The target is transcription initiation factor TFIID subunit 12 from Ditylenchus dipsaci, possibly just one domain of it.

Target sequence: MYPFARLKFPKLAANMDKISLEQMLKQMDSSARMENDVRDVLTDYVDDYLNQLLKKSCELAKHRGSKKLQMKDVEYALEHYFK

Starting minibinder: QSEIAELAKKWIEQSMQEYVKENGEEVEEVDLEDEEEEDEKSSALVLFLAIFKSGLADLKKKGNKSLYKKVKSLFEELWKEIQ

Predicted complex (target, then binder):
Amino acid sequence: MYPFARLKFPKLAANMDKISLEQMLKQMDSSARMENDVRDVLTDYVDDYLNQLLKKSCELAKHRGSKKLQMKDVEYALEHYFK
Amino acid sequence: QSEIAELAKKWIEQSMQEYVKENGEEVEEVDLEDEEEEDEKSSALVLFLAIFKSGLADLKKKGNKSLYKKVKSLFEELWKEIQ
């Protein structure tokens, strides 16, 4: 039997393989390095933050009567519900 | 136009698509056909920065001074690149 709860939490981390926090950091400064303890903390934080933000963004899209999530829903959520 | 802004936009777009795919309820898809690409890139950068600020505040509350200093140094470096 497949542990459902374990699979839910790493899904954004798997998504990060193609465009990752380290890739964005290297684009800013090619000499930059992210220590393993920093990477672990930020990866976990990023996943949790994105899940909460995107959940709210989908609620906003539904409230405006749409079945489609748009970037403006994310912008509104970020501006009004997240600092 | 900053290369990091474009990477951040792709990152958030992928995150939006994966979230809806995994958690699709009343919102079934992502609409990426908006014509205001500069606003989307700016919002993606703001999101990236907000995640670091929020993570930094959380580390300060938890009292992990070593990790706080490392993340703060990385945030200040990223802030210079975004300016």

All structures and binding effects here are computed predictions, and experiments might show otherwise.

Problem: In the binder's first helix, Ile4 rests on target Gln27 and Met28, while Glu22 and Asn23 make no steady contact. Do you estimate that I4T, E22S and N23F together strengthen, weaken or preserve binding?

Solution: They weaken it greatly, by this estimate, leaving no reliable pose. Losing Ile4's hydrophobic packing may contribute.

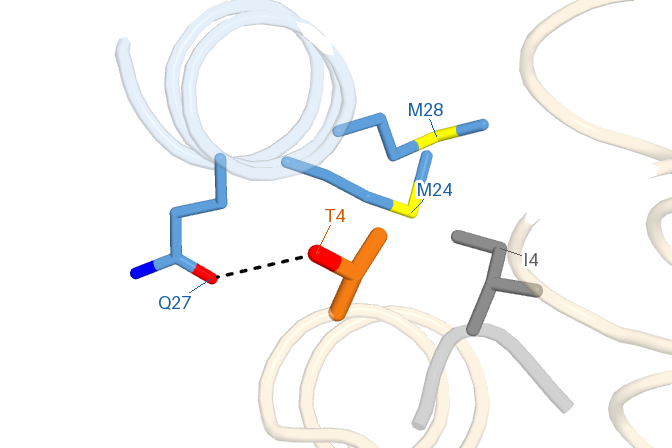
I4T near target Met24, Gln27 and Met28, with the old side chain gray, the new orange and the target blue. Each close-up shows one of several predicted models, with close polar atoms joined by dashes; the text counts only contacts that most of the models share.

Problem: Binder loop residue Glu26 forms a salt bridge with target Lys62, binder Glu35 in the loop lacks a partner, and Gly55 in helix 2 grazes target Tyr45. Would you expect E26F, E35Y and G55L to help engagement?

Solution: Yes, they should help, and this candidate becomes the parent sequence. Phe26 lies against target Lys62 and Gly65 through Lys67, Tyr35 meets target Met71 and hydrogen-bonds to Glu75, and Leu55 covers target Val41, Leu42 and Tyr45. Each plausibly buries more surface.

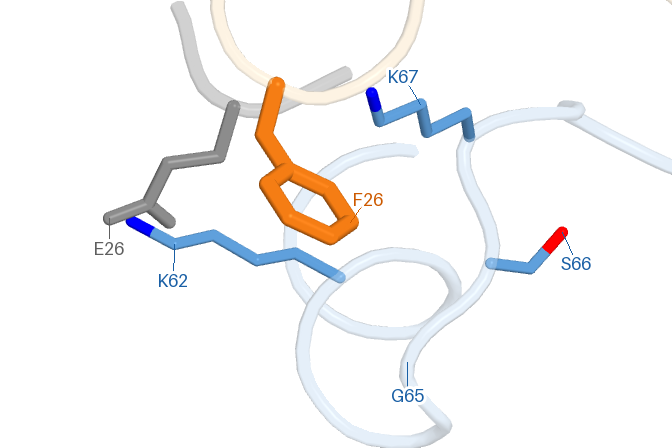
E26F beside target Lys62, Gly65, Ser66 and Lys67.

Problem: Phe48 in binder helix 2 nestles among target Leu21, Met24 and Met28. Can you tell me whether F48D damages the interface?

Solution: Yes, binding likely suffers severely. No dependable pose remains, probably because burying a charge among hydrophobic side chains is costly.

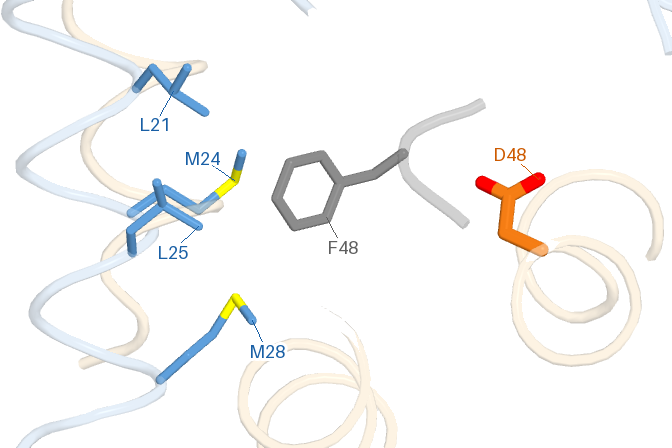
F48D overlaid on the parent pose, near target Leu21, Met24 and Met28.

Problem: Binder Glu3 and Glu18, in helix 1, touch target Gln27 and Met16 respectively, and Leu55 covers the patch around target Leu42. Is combining E3T, E18M and L55H an upgrade?

Solution: No, a predicted downgrade. Thr3 only grazes target Gln27, and Met18 moves to target Leu12. His55 keeps leucine's partners but may be too polar for them.

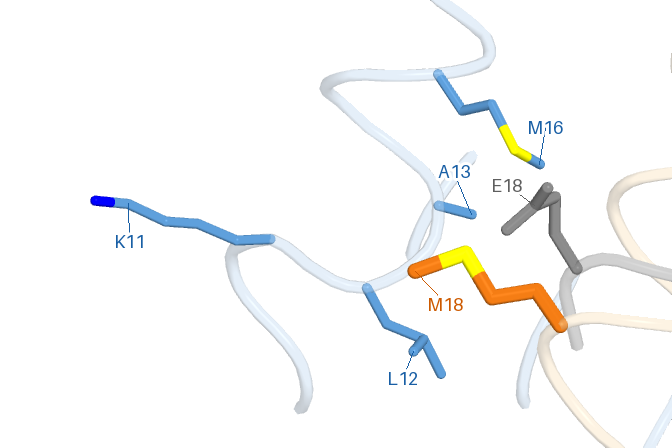
E18M near target Leu12 and Met16.

Problem: Ala8 in binder helix 1 just reaches target Met24. What is your best estimate of how A8M affects binding?

Solution: It preserves binding, by this estimate, and is not kept. Met8 meets target Met24 and Met28, but binder Glu3 and Ile4 lose target Gln27, perhaps cancelling the gain.

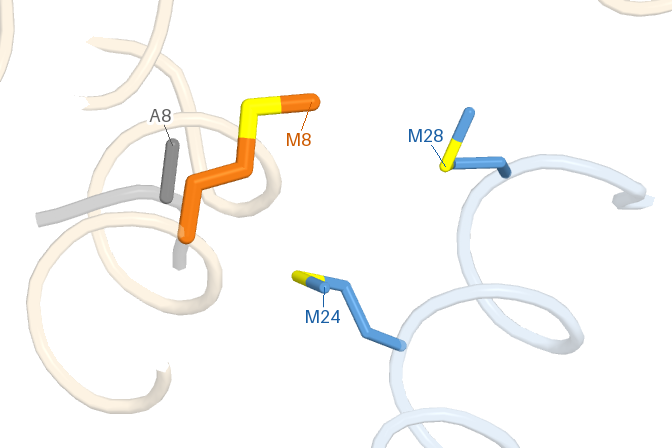
A8M beside target Met24 and Met28.

Problem: Binder Val30 (loop) brushes target Leu69, Leu47 (helix 2) touches target Leu53 and Leu78, and Leu67 (helix 3) sits on target Asp37, Val38 and Val41. Would you expect V30I, L47R and L67I to help?

Solution: No, they should greatly hinder engagement. No credible pose emerges. Arginine's charge amid leucines is the likeliest cause, though it is not tested alone.

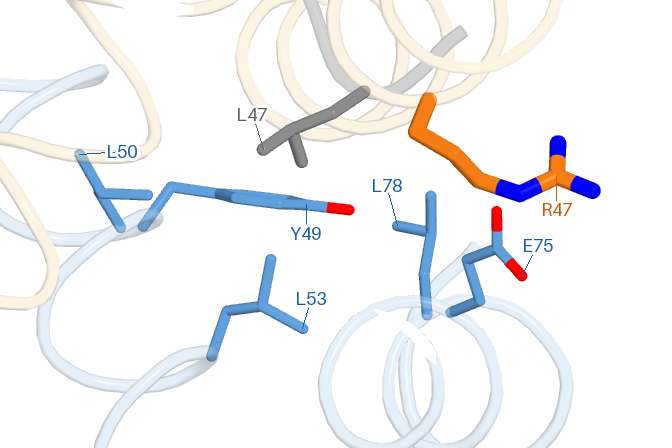
L47R overlaid on the parent pose, near target Leu53 and Leu78.

Problem: Does L67G alone, at that same binder position against target Asp37, Val38 and Val41, damage the interface?

Solution: Yes, binding likely suffers badly, and the binder cannot be placed reliably. Glycine removes the packing side chain and may also loosen helix 3.

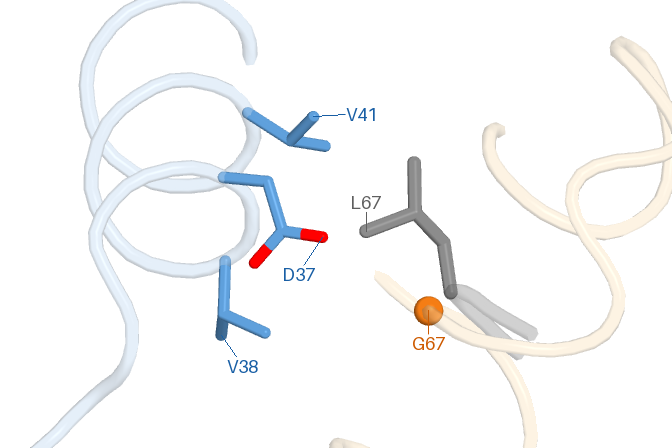
L67G overlaid on the parent pose, near target Asp37, Val38 and Val41.

Problem: The binder loop's Tyr35 touches target Met71 and hydrogen-bonds to Glu75. Is Y35F an upgrade?

Solution: No, more of a predicted sidegrade, so tyrosine stays. Phe35 retains only target Met71, suggesting that the hydrogen bond adds little.

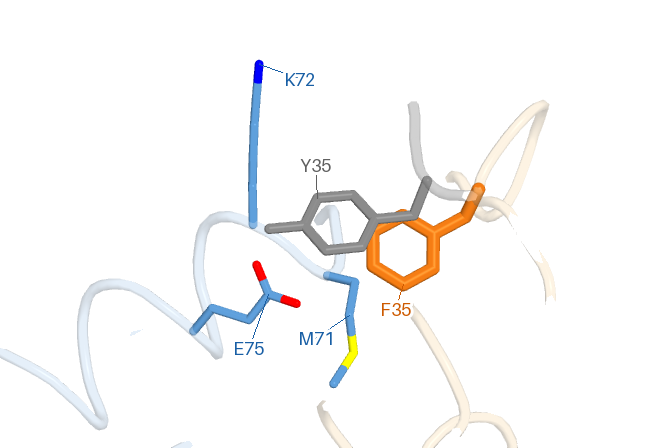
Y35F near target Met71 and Glu75.

Problem: In binder helix 1, Ile12 touches target Met71 and Glu18 touches target Met16. The loop's Glu28 forms a salt bridge with target Lys67. Would you estimate that I12T, E18F and E28D strengthen, weaken or preserve binding?

Solution: They weaken it sharply, by this estimate. The pose shifts, Thr12 loses steady contact, Phe18 meets target Pro10, and Asp28 keeps only its backbone hydrogen bond. Lost packing and lost charge pairing may both matter.

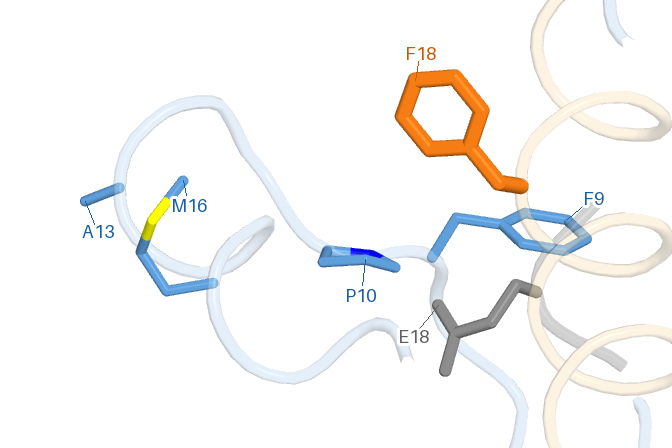
E18F near target Pro10 and Met16.

Problem: In binder helix 3, Leu74 contacts target Asp29 and Met34, and Leu78 contacts target Met28. Would you expect L74I and L78F to help?

Solution: Yes, they should help, and both enter the parent sequence. Ile74 keeps only target Met34, while Phe78 stays on target Met28. The larger ring may fit better, though the contacts do not explain the gain.

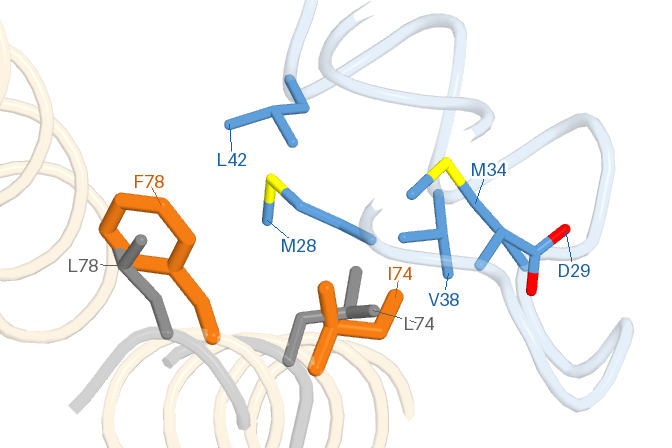
L74I and L78F near target Met28, Asp29 and Met34.

Problem: Binder Ile4 touches target Gln27. In the loop, Glu29 pairs with target Lys68 and makes backbone hydrogen bonds to Lys67 and Leu69, while binder Leu32 touches target Met71. Do I4M, E29L and L32F damage the interface?

Solution: Yes, binding likely suffers heavily. Met4 adds target Met28 and Phe32 keeps target Met71, but Leu29 loses the salt bridge and backbone bonds, which probably anchor the loop.

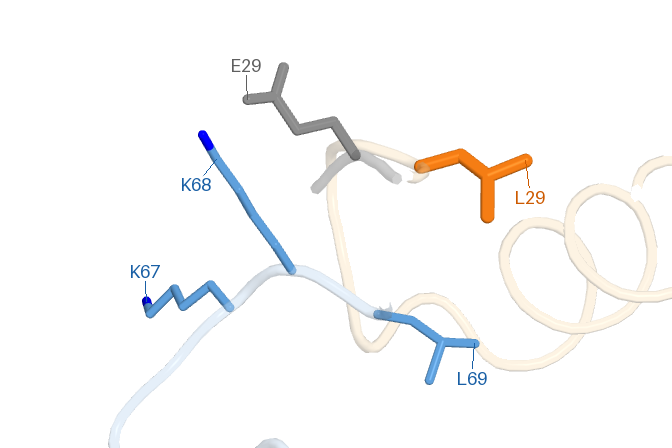
E29L beside target Lys67, Lys68 and Leu69.

Problem: Binder Ile4 rests on target Gln27, Phe26 lies along target Lys62 and Gly65 through Lys67, and Glu81 (helix 3) skims target Gln27 and Ser30. Is combining I4N, F26H and E81Q an upgrade?

Solution: No, a modelled downgrade. Asn4 and Gln81 scarcely reach the target, and His26 keeps only target Lys62, so thinner packing is a plausible cause.

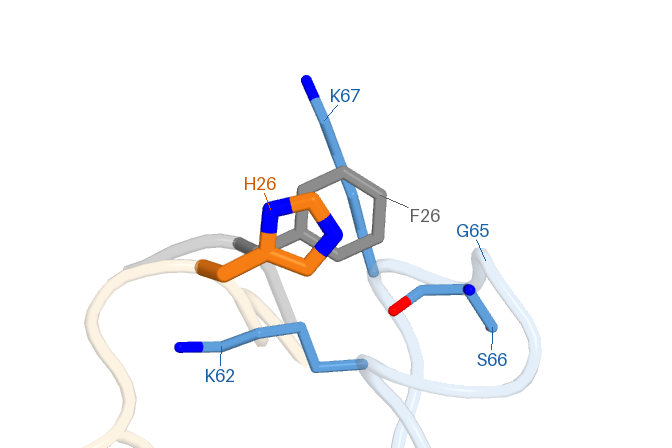
F26H near target Lys62, Gly65, Ser66 and Lys67.

Problem: Binder Leu32 contacts target Met71, and Ala50 (helix 2) brushes target Tyr49 and Leu78. What is your best estimate for binding with L32T and A50S?

Solution: They preserve it, by this estimate, and neither is kept. Thr32 still meets target Met71 and Ser50 grazes target Leu78, suggesting that both positions tolerate small polar residues.

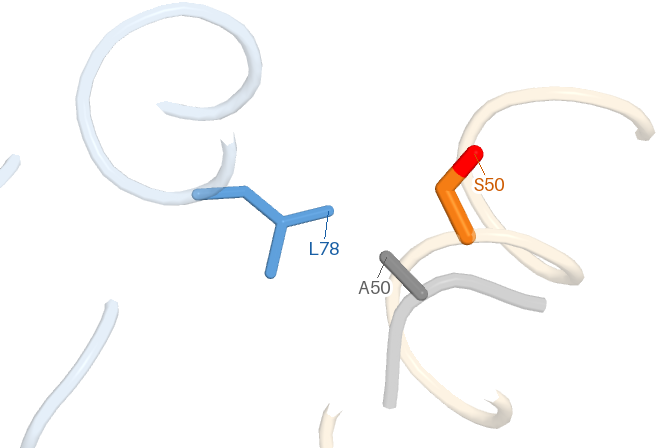
A50S near target Leu78, with the parent overlaid on the new pose.

Problem: Binder Ile4 touches target Gln27, Glu18 now sits near the like-charged target Asp17, and Leu47 contacts target Leu53 and Leu78. Would you expect I4M, E18A and L47I to help?

Solution: Yes, they should help, giving a new parent sequence. Met4 spans target Met24, Gln27 and Met28, Ala18 brushes target Asn15, and Ile47 keeps target Leu78. Broader packing and relief of charge repulsion may both contribute.

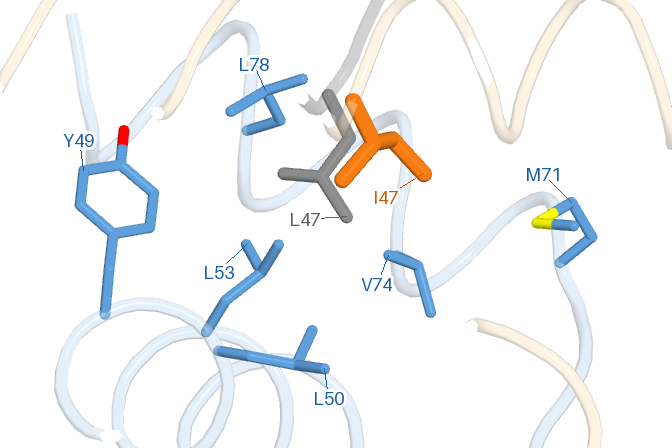
L47I near target Leu53 and Leu78.

Problem: Binder Asp34 (loop) contacts target Gln70 and the Lys72 backbone, Ser43 (helix 2) touches target Met71 and hydrogen-bonds to Glu75, and Phe75 (helix 3) skims target Met28. Do D34H, S43V and F75Y damage the interface?

Solution: No, binding likely holds, though the parent sequence stays. His34 and Tyr75 lack steady partners, while Val43 rests on target Met71 and Glu75. The lost hydrogen bonds seem dispensable.

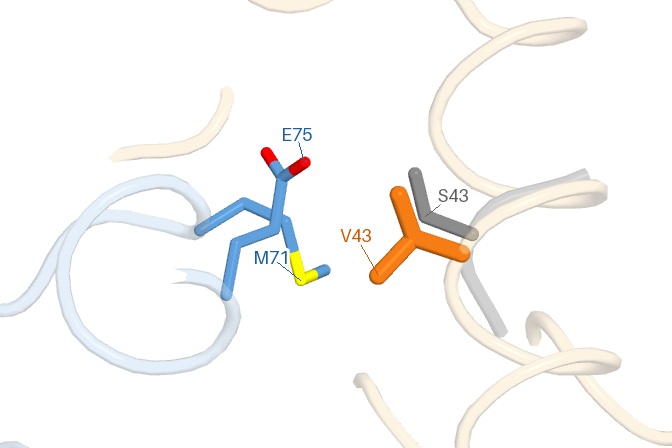
S43V beside target Met71 and Glu75.

Problem: Binder Tyr19 (helix 1) lies among target Met16, Asn51, Leu54, Lys55 and Cys58, and Val27 (loop) meets target Cys58, Lys67 and Leu69. Is Y19L with V27N an upgrade?

Solution: No, a large predicted downgrade. The pose shifts, Leu19 retains only target Leu54, and Asn27 disengages. This surface probably needs the ring's reach, valine's nonpolar character, or both.

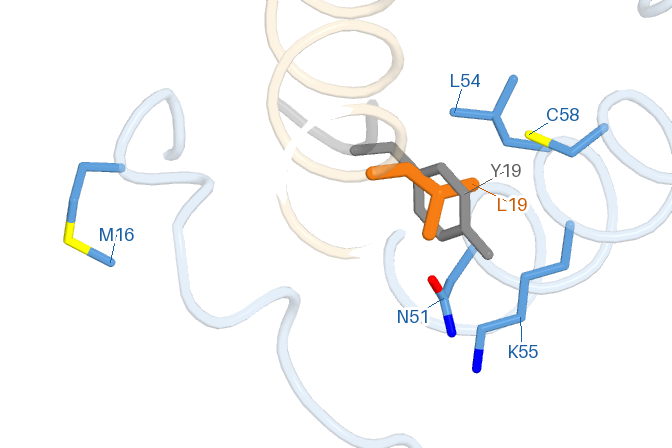
Y19L near target Met16, Leu54 and Cys58.

Problem: Binder Met16 (helix 1) touches target Leu69, Met71 and Val74, and Asp58 (helix 2) hydrogen-bonds to target Tyr45. Binder Glu77 (helix 3) hydrogen-bonds to target Ser30 and Ser31 and pairs with Arg33. Do you estimate that M16I, D58S and E77Q strengthen, weaken or preserve binding?

Solution: They weaken it, by this estimate. Ile16 meets target Leu54 and Met71, while Ser58 and Gln77 hardly reach the target. Lost polar bonds or altered packing could be responsible.

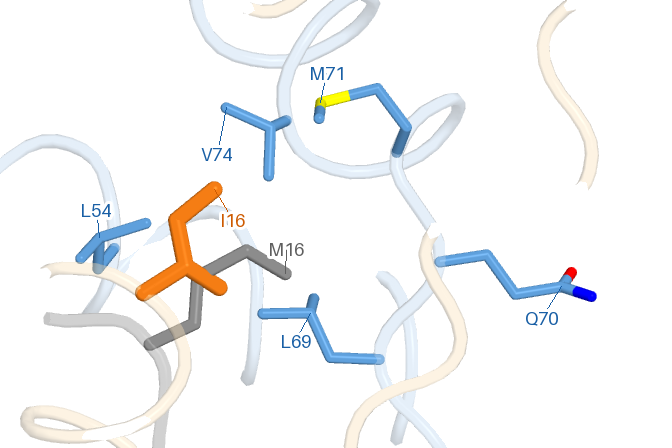
M16I near target Leu54, Leu69, Met71 and Val74.

Problem: Binder Ile74 now touches target Met28 and Met34. Would you expect the reverse mutation, I74L, to help?

Solution: Yes, it should help, and it joins the parent sequence. Leu74 adds target Asp29, and leucine generally suits helices better than isoleucine. This hints that Phe78 drives the earlier paired gain.

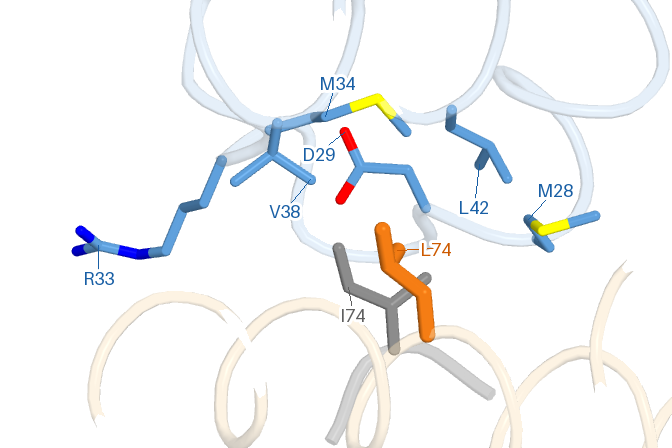
I74L near target Met28, Asp29 and Met34.

Problem: Trp11 in binder helix 1 sits among target Leu21, Met24, Val46 and Leu50. Can you tell me whether W11F damages the interface?

Solution: No, binding likely holds, but tryptophan stays. Phe11 trades target Met24 for Met16, so a smaller aromatic ring appears sufficient.

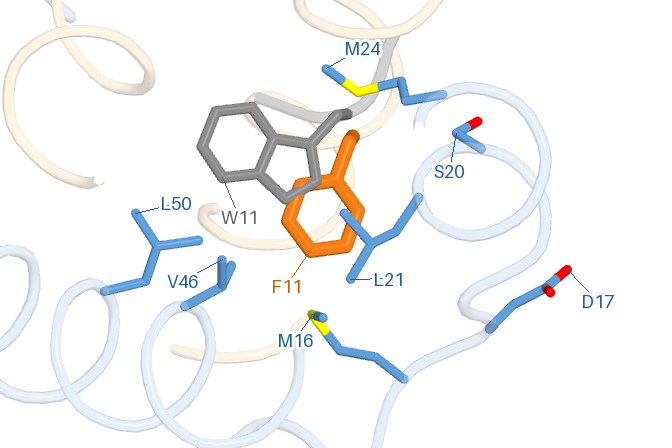
W11F among target Met16, Leu21, Met24, Val46 and Leu50.

The best design, predicted to bind far better than the start, is: QSEMAELAKKWIEQSMQAYVKENGEFVEEVDLEDYEEEDEKSSALVIFLAIFKSLLADLKKKGNKSLYKKVKSLFEEFWKEIQ

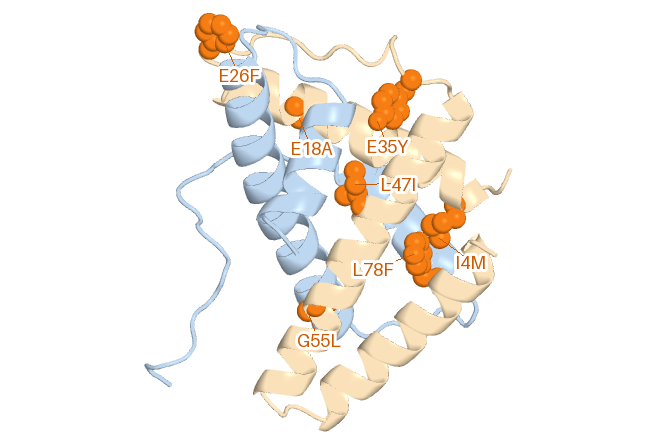
The final complex, with the target pale blue, the binder pale orange and side chains changed from the start as orange spheres.

The predictions favor hydrophobic coverage from all three binder helices. The clearest cases are Phe48 against target Leu21, Met24 and Met28, Leu67 against target Val38 and Val41, and leucine over isoleucine at binder position 74. Either tryptophan or phenylalanine serves at 11. Grouped mutations, which are less conclusive, support binder Met4, Ile12, Val27 and Leu55, with aromatic rings at 19, 26 and 78.

They also favor keeping binder Glu28 and Glu29 beside target Lys67 and Lys68, with their backbone pairing intact, and perhaps acidic residues at binder positions 58 and 77. Hydrogen bonds to target Glu75 appear optional. The changes to avoid, by these predictions, are charges at binder position 48 and probably 47, glycine at 67, and smaller or more polar replacements for the main hydrophobic anchors.